# Reading a nanobody interface, one mutation at a time

The target is a DUF6894 domain-containing protein from *Rhizobium radiobacter*; DUF marks a domain of unknown function. The sequence used may be one domain of it.

Target sequence: MPRYYFHVRDAEGLSVDFEGAEFACDDQACHEARQAAKEMLAEKILRDELLDSAQFEVVRADGALVARIPLMSVMRFRIAITQRFDDRD

The binder is a nanobody, numbered here sequentially along its chain.

Starting binder sequence: QVQLQESGGGLVQAGGSLRLSCAASRSIFHLIYMNWYRQPPGMQRELVATINSVGQTEYADSVKGRFTISRDRARNTVYLQMNSLKPEDTGVYYCNAGYSSPSGLIRLSYWGQGTQVTVSS

Predicted complex (target, then binder):
Amino acid sequence: MPRYYFHVRDAEGLSVDFEGAEFACDDQACHEARQAAKEMLAEKILRDELLDSAQFEVVRADGALVARIPLMSVMRFRIAITQRFDDRD
Amino acid sequence: QVQLQESGGGLVQAGGSLRLSCAASRSIFHLIYMNWYRQPPGMQRELVATINSVGQTEYADSVKGRFTISRDRARNTVYLQMNSLKPEDTGVYYCNAGYSSPSGLIRLSYWGQGTQVTVSS
């Protein structure tokens, strides 16, 4: 099975995955990266941390860049605006 | 790259105290744990203390009650306060920061170079 590396890029630079892991195909590697991204974002939300522009760079051992997966791309949300009617002028 | 730099090691008499520091060169927003390991002379590296993303700590039985791990997120730094030191605490202390996905299939891990702690009797 091919080995894939899961580097993380953010505004400060690249955090290299030196170990990697084996997956049957590119789709399985990317699926795992998206699951990890959900967990990372959940941790930041629980800690009230800024959600920034970090992304996974998934690279196969032969050097191919398989995908860039922004961590934020795994989120599903709808924006709602809270109105305070007792404060309106 | 994430770089970890330990400091605070040295020679101390038994019963004394030391405070180790580990500074990360960058924000570690994707990292969810910080650890201290030690390698006694002629032995394998062993886990000493860990602190998770919410501040929960775990300690090796041999140091429980004497060592305290803490972190300062604003400074990207983790500390190990070592009290009531014993000669058997002698070794090279390593800082480790990392992430492990829930499945365990994605593991990111970064190590410092180590700092020597020597406790004389």

The site on the target combines a helical face (Glu32, Ala33, Ala36, Glu39, Met40, Glu43, Lys44, Arg47), strand residues Phe6, Val8 and Asp10, and a loop from Glu12 to Glu19. It is rich in acids, with greasy patches between them. The starting binder meets the helices and strands mainly through CDR1 and CDR3, and the loop through CDR3, Arg26 and its N-terminus.

Structures and binding outcomes alike are computer predictions; nothing here has been measured.

## Trial 1: Tyr110 to Asn

Tyr110 lies late in the binder's CDR3. Its side chain hydrogen-bonds to the backbone of target Val16, and its ring packs against target Phe18. The mutation puts a short polar amide there.

The Tyr110 to Asn mutant should bind the target far less avidly than the baseline, by prediction, so Tyr110 stays. In the model Asn110 has no steady target contact, the binder shifts, and Arg26 and Ser27 lose some of their contacts with the loop. The likely reason is that Asn is too small to replace the aromatic ring.

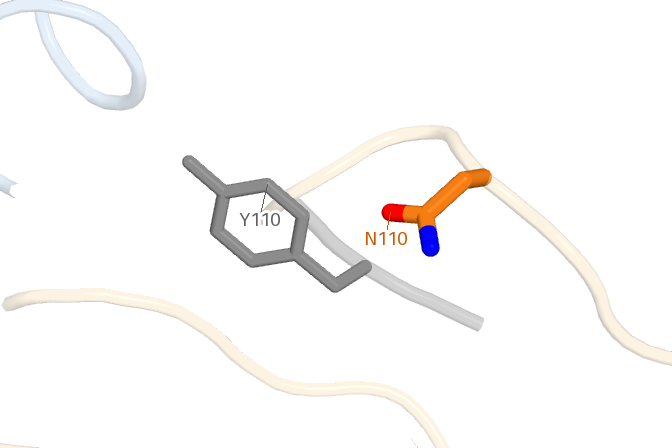
Close-up of Tyr110 to Asn, old side chain gray and new one orange, with the old binder laid onto the new pose and no target residue (blue in these views) near enough to be drawn. Dashes in these pictures mark polar contacts in a single prediction; a bond that most other predictions lack is treated as absent in the text.

## Trial 2: Tyr110 to Trp

The same tyrosine, with its Val16 and Phe18 contacts, now gives way to a larger aromatic residue.

Introduced into this binder, Tyr110 to Trp is predicted to be a setback for binding, and the baseline is unchanged. Trp110 packs on target Ser15 but loses the hydrogen bond to Val16 and the packing on Phe18. Aromatic character alone is apparently not enough; the bulkier ring seems unable to reproduce tyrosine's contacts.

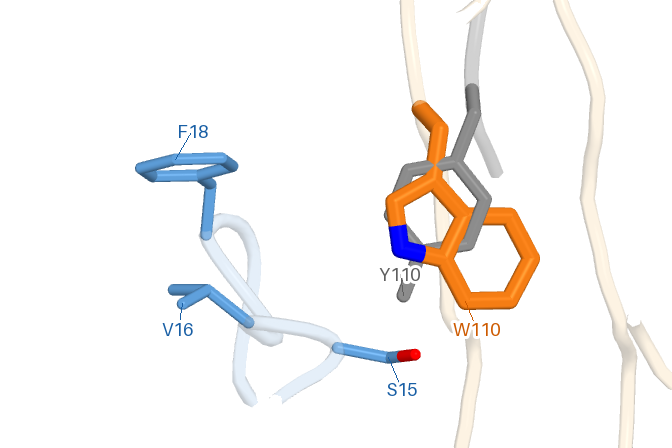
Close-up of Tyr110 to Trp, with target residues Ser15, Val16 and Phe18.

## Trial 3: Tyr110 to Lys

This mutation replaces the Tyr110 ring with a long, positively charged chain, next to a loop that carries several acids.

If the binder is edited by Tyr110 to Lys, it is predicted to bind the target much less strongly, and the tyrosine is retained. Lys110 rests on Ser15, without the bond to Val16 or the packing on Phe18. Gln1 and Arg26 also lose contacts with the loop. The positive charge does not appear to make up for these losses.

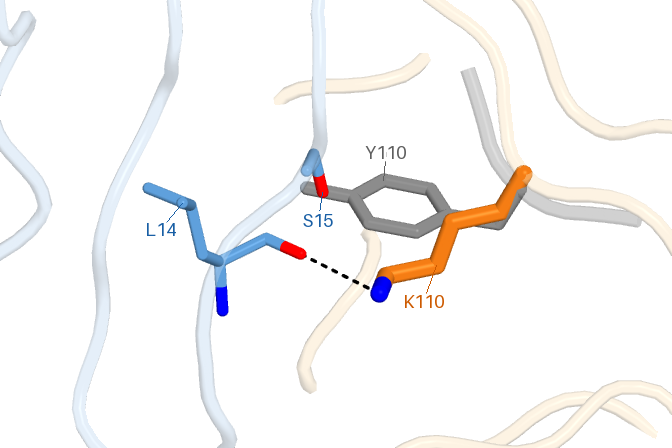
Close-up of Tyr110 to Lys, the old binder laid onto the new pose, with target residues Leu14 and Ser15.

## Trial 4: Met34 to Gln

Met34 belongs to CDR1 but has no steady contact with the target. The mutation exchanges a greasy side chain for a polar one of similar length.

If Met34 to Gln is introduced, the predicted verdict for binding is no change, and the baseline keeps Met34. Gln34 makes no steady target contact either, which probably explains the neutral result.

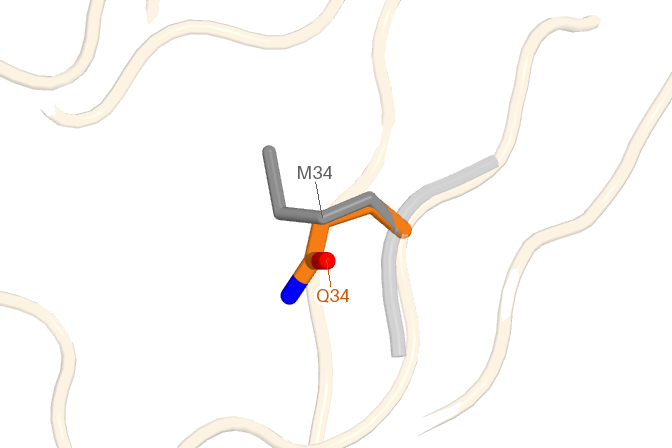
Close-up of Met34 to Gln, where no target residue is close enough to be drawn.

## Trial 5: Tyr110 to Asp

Here Tyr110, still bonded to Val16 and packed on Phe18, is replaced by a short, negatively charged residue.

The Tyr110 to Asp mutant should bind the target far less avidly than the baseline, according to the prediction, and is not carried forward. The model does not place this variant reliably, so its contacts cannot be described. Losing the ring while adding negative charge beside an acidic loop is a plausible cause.

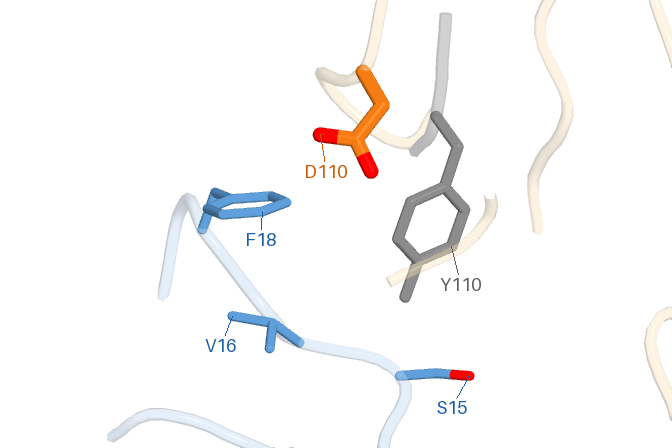
Close-up of Tyr110 to Asp, the variant laid onto the earlier design's pose, with target residues Ser15, Val16 and Phe18.

## Trial 6: Arg26 to Lys

Arg26, at the start of CDR1, forms a salt bridge with target Asp10, packs on Glu12 and Gly13, and hydrogen-bonds to Ser15 and to the backbone of Gly13 and Leu14. Lysine keeps the charge but has a simpler head group.

Introduced into this binder, Arg26 to Lys is predicted to be a neutral change for binding, so Arg26 remains. Lys26 keeps the salt bridge, the Glu12 packing and the Ser15 bond, but not the bonds to the loop backbone. The retained charge pairing may account for the similar result.

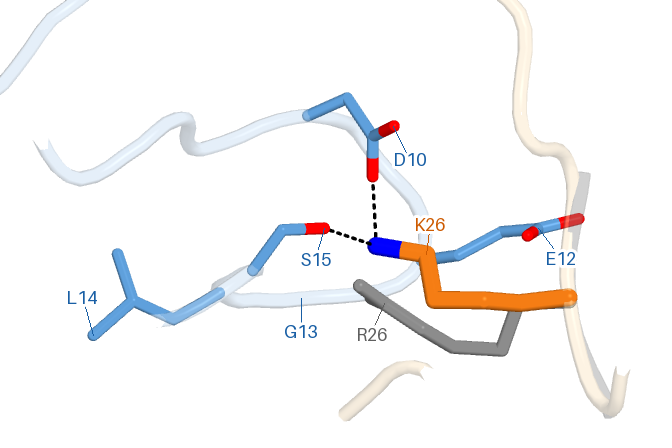
Close-up of Arg26 to Lys, with target residues Asp10, Glu12, Gly13, Leu14 and Ser15.

## Trial 7: Leu108 to Tyr

Leu108, in CDR3, packs against target Asp17. The mutation brings in a larger side chain with a ring and a hydroxyl.

If the binder is edited by Leu108 to Tyr, it is predicted to bind the target much less strongly, and Leu108 stays. No dependable placement emerges for the mutant, so the contacts offer no explanation. Tyrosine's extra size may be hard to accommodate.

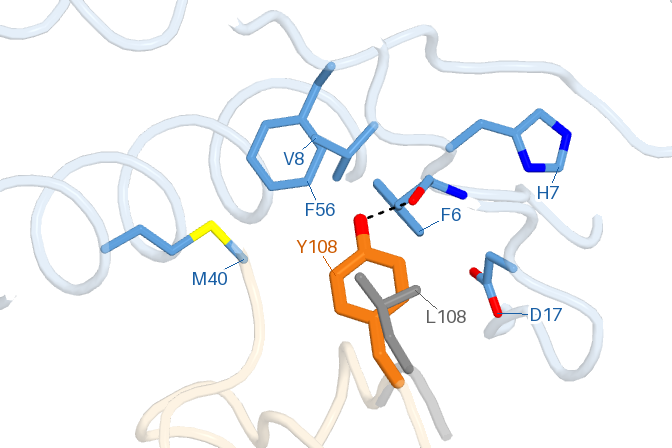
Close-up of Leu108 to Tyr, with target residues Phe6, His7, Val8, Asp17, Met40 and Phe56.

## Trial 8: Phe29 to Val with Pro102 to Arg

Two mutations arrive together. Phe29, in CDR1, packs on target Lys44, Ala54 and Leu71; Pro102, in CDR3, packs on Glu39. One position receives a smaller greasy side chain, the other a long positive one.

If Phe29 to Val and Pro102 to Arg are introduced, the predicted verdict for binding is improvement, and both enter the baseline. Val29 still packs on Lys44 and Leu71. Arg102 still packs on Glu39, and its backbone now hydrogen-bonds to that residue. Positive charge near Glu39 may help, but the pair was tested as one, so neither mutation can be given the credit.

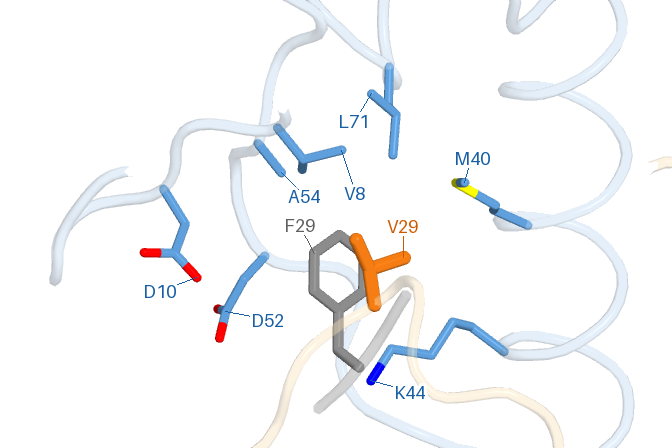
Close-up of Phe29 to Val, with target residues Val8, Asp10, Met40, Lys44, Asp52, Ala54 and Leu71.

## Trial 9: Tyr110 to Lys

The lysine mutation is repeated in the updated baseline, where Tyr110 still hydrogen-bonds to the backbone of Val16.

The Tyr110 to Lys mutant should, by prediction, bind the target just as the baseline does; Tyr110 is kept. This time Lys110 holds the bond to the Val16 backbone and adds one to Ser15. Keeping the Val16 bond, which lysine lost in the original background, probably explains the milder result.

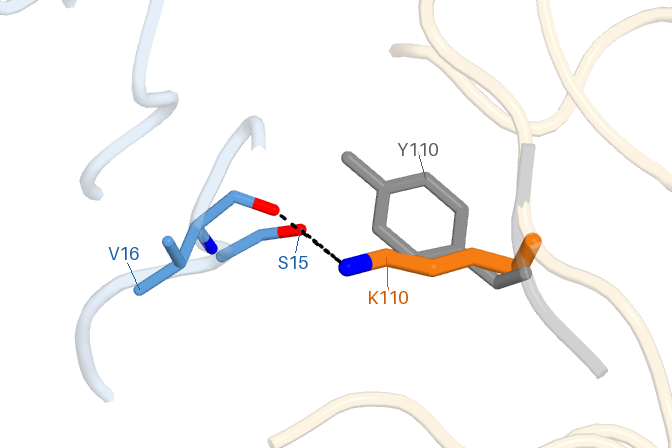
Close-up of Tyr110 to Lys in the updated baseline, with target residues Ser15 and Val16.

## Trial 10: Arg26 to Gly

In the current baseline Arg26 keeps its salt bridge with Asp10 and its packing on Glu12. Glycine removes the side chain altogether.

Introduced into this binder, Arg26 to Gly is predicted to be an improvement for binding, and it joins the baseline. Gly26 only grazes Glu12, yet the backbones of Val2 and Ser27 now hydrogen-bond to Ser15. Glycine's flexibility may let the neighboring segments settle, though the contacts do not fully explain a gain that comes with a lost salt bridge.

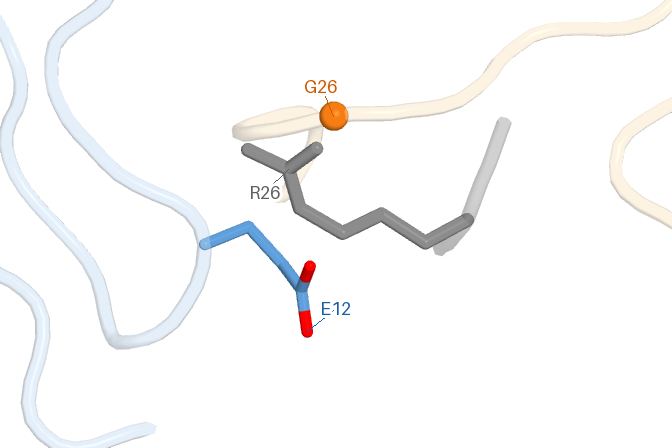
Close-up of Arg26 to Gly, the old binder laid onto the new pose, with target residue Glu12.

## Trial 11: Gly55 to Tyr

Gly55 sits in CDR2 and makes no steady target contact. The mutation installs a large aromatic side chain.

If the binder is edited by Gly55 to Tyr, it is predicted to bind the target just as strongly, and Gly55 stays. Tyr55 finds no steady contact either, so the position probably lies outside the working interface.

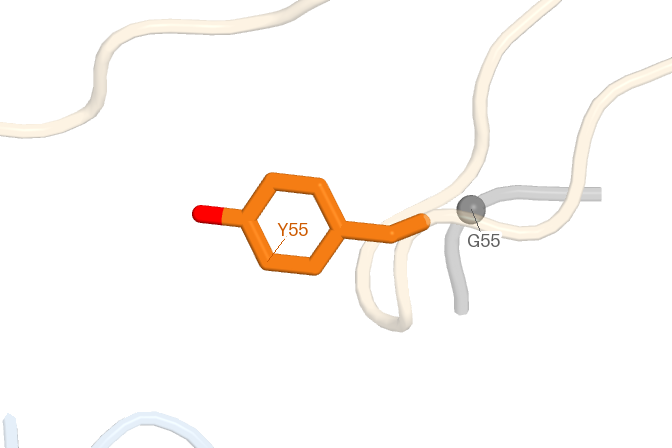
Close-up of Gly55 to Tyr, where no target residue is close enough to be drawn.

## Trial 12: Gly26 to Ala

Gly26 has only a slight contact with Glu12. Alanine adds a single methyl group.

If Gly26 to Ala is introduced, the predicted verdict for binding is impairment, and glycine is retained. Ala26 touches Glu12 as lightly as before, but Gln1 loses a bond to the Val16 backbone and Val2 its backbone bond to Ser15. Reduced backbone freedom is a possible cause.

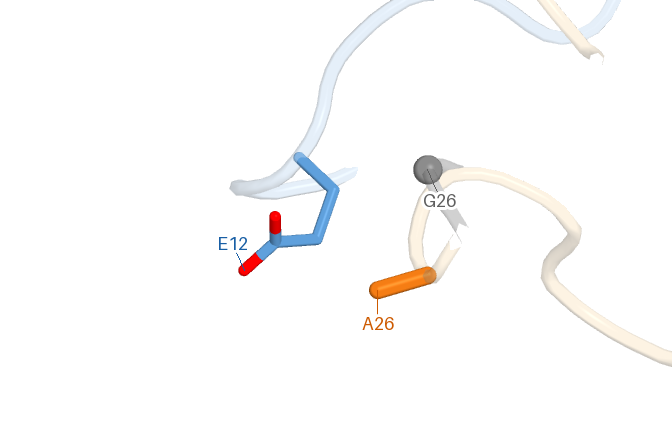
Close-up of Gly26 to Ala, with target residue Glu12.

## Trial 13: Ile106 to Phe

Ile106, in CDR3, packs on target Phe6 and Glu32. The mutation keeps the greasy character but adds a bulky ring.

The Ile106 to Phe mutant should bind the target far less avidly than the baseline, the prediction says, so Ile106 stays. Phe106 actually touches more of the target, adding Ala33, Ala36 and Phe56. The contacts therefore do not explain the loss; crowding by the larger ring is one possibility.

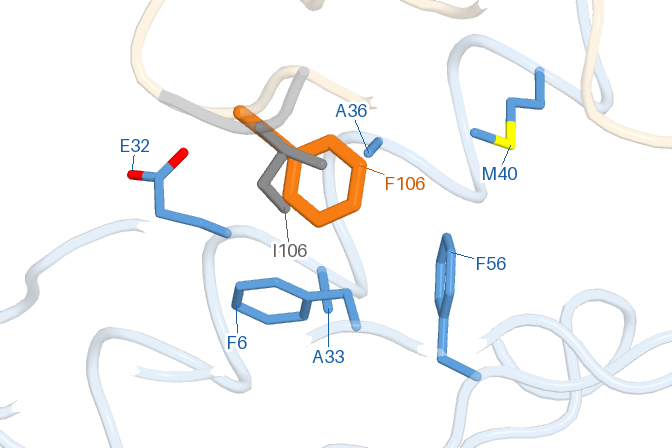
Close-up of Ile106 to Phe, with target residues Phe6, Glu32, Ala33, Ala36, Met40 and Phe56.

## Trial 14: Ser103 to Tyr

Ser103, in CDR3, hydrogen-bonds to target Glu32. Tyrosine also carries a hydroxyl, but on a much larger side chain.

Introduced into this binder, Ser103 to Tyr is predicted to be a large setback for binding, and the serine remains. Tyr103 merely brushes Glu32, without the hydrogen bond, and Arg102 no longer packs on Glu39. The added bulk probably disturbs this part of CDR3.

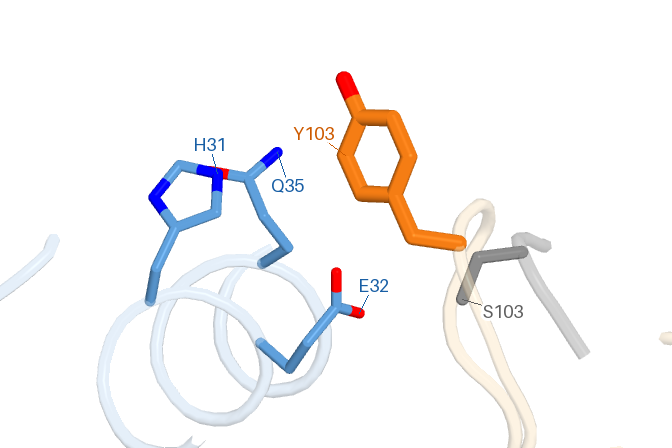
Close-up of Ser103 to Tyr, with target residues His31, Glu32 and Gln35.

## Trial 15: Arg107 to Pro

Arg107, in CDR3, forms a salt bridge with target Glu19. Proline has no charge and stiffens the backbone.

If the binder is edited by Arg107 to Pro, it is predicted to bind the target much less strongly, and Arg107 is kept. Pro107 makes only marginal contact with Asp17, and Tyr110 loses its packing on Phe18. The missing charge pairing is a likely contributor.

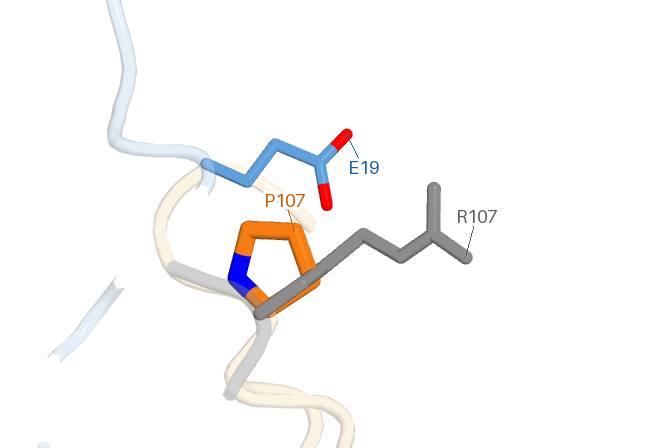
Close-up of Arg107 to Pro, with target residue Glu19.

## Trial 16: Val29 to Ser

Val29 packs on target Ala54, while its backbone hydrogen-bonds to Lys44. Serine is similarly small but polar.

If Val29 to Ser is introduced, the predicted verdict for binding is improvement, and serine enters the baseline. Ser29 keeps the backbone bond to Lys44 and gains hydrogen bonds to Asp10 and Asp52. These probably outweigh the lost packing on Ala54, since a small hydroxyl suits an acidic pocket better than a greasy side chain.

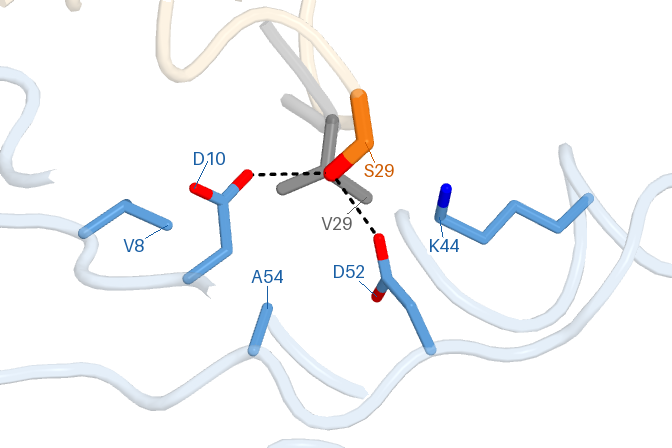
Close-up of Val29 to Ser, with target residues Val8, Asp10, Lys44, Asp52 and Ala54.

## Trial 17: Ser101 to Arg with Ile106 to Ser

Two CDR3 mutations are made together. Ser101 lightly touches target Ala36 and Glu39; Ile106 packs on Phe6 and Glu32. The first site gains a long positive chain, the second loses its greasy one.

The double mutant should bind the target far less avidly than the baseline, again by prediction, and neither mutation is adopted. Neither new side chain is placed reliably. Losing isoleucine's packing on Phe6 may matter, but the trial cannot separate the two effects.

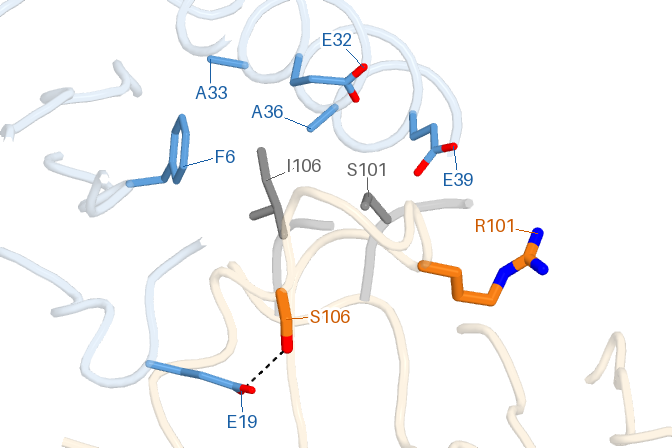
Close-up of Ser101 to Arg and Ile106 to Ser, with target residues Phe6, Glu19, Glu32, Ala33, Ala36 and Glu39.

## What this target wants from a binder

The best design is the baseline after Trial 16. It carries Gly26, Ser29 and Arg102, and is predicted to bind far better than the starting binder.

Final binder sequence: QVQLQESGGGLVQAGGSLRLSCAASGSISHLIYMNWYRQPPGMQRELVATINSVGQTEYADSVKGRFTISRDRARNTVYLQMNSLKPEDTGVYYCNAGYSSRSGLIRLSYWGQGTQVTVSS

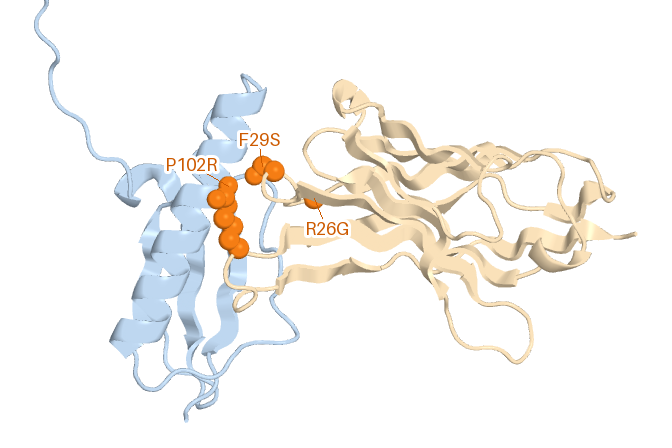
The whole final complex, target pale blue and binder pale orange, with the side chains that differ from the start as orange spheres.

The predictions favor a CDR3 that matches the target's mixture of grease and acid. Position 110 favors tyrosine, which bonds to the Val16 backbone and packs on Phe18. Asn, Asp and Trp all look worse, while lysine is tolerated only in the later background. Position 106 favors isoleucine against Phe6 and Glu32: phenylalanine looks much worse, and serine does too, though it was tested only alongside another mutation. Leu108 and Ser103 are both best left alone rather than enlarged to tyrosine, and Arg107 is worth keeping for its salt bridge with Glu19.

In CDR1, position 29 favors a small polar side chain that can reach Asp10 and Asp52. Position 26 favors glycine over arginine and alanine, so a salt bridge is not automatically worth preserving. Arg102 belongs to the best design, but its own contribution remains unproven because it arrived with a change at position 29. Positions 34 and 55 appear to matter little, at least for the single replacement tried at each.

What to avoid, on these predictions, is extra bulk in the packed part of CDR3, negative charge at position 110, and the assumption that more contacts mean tighter binding.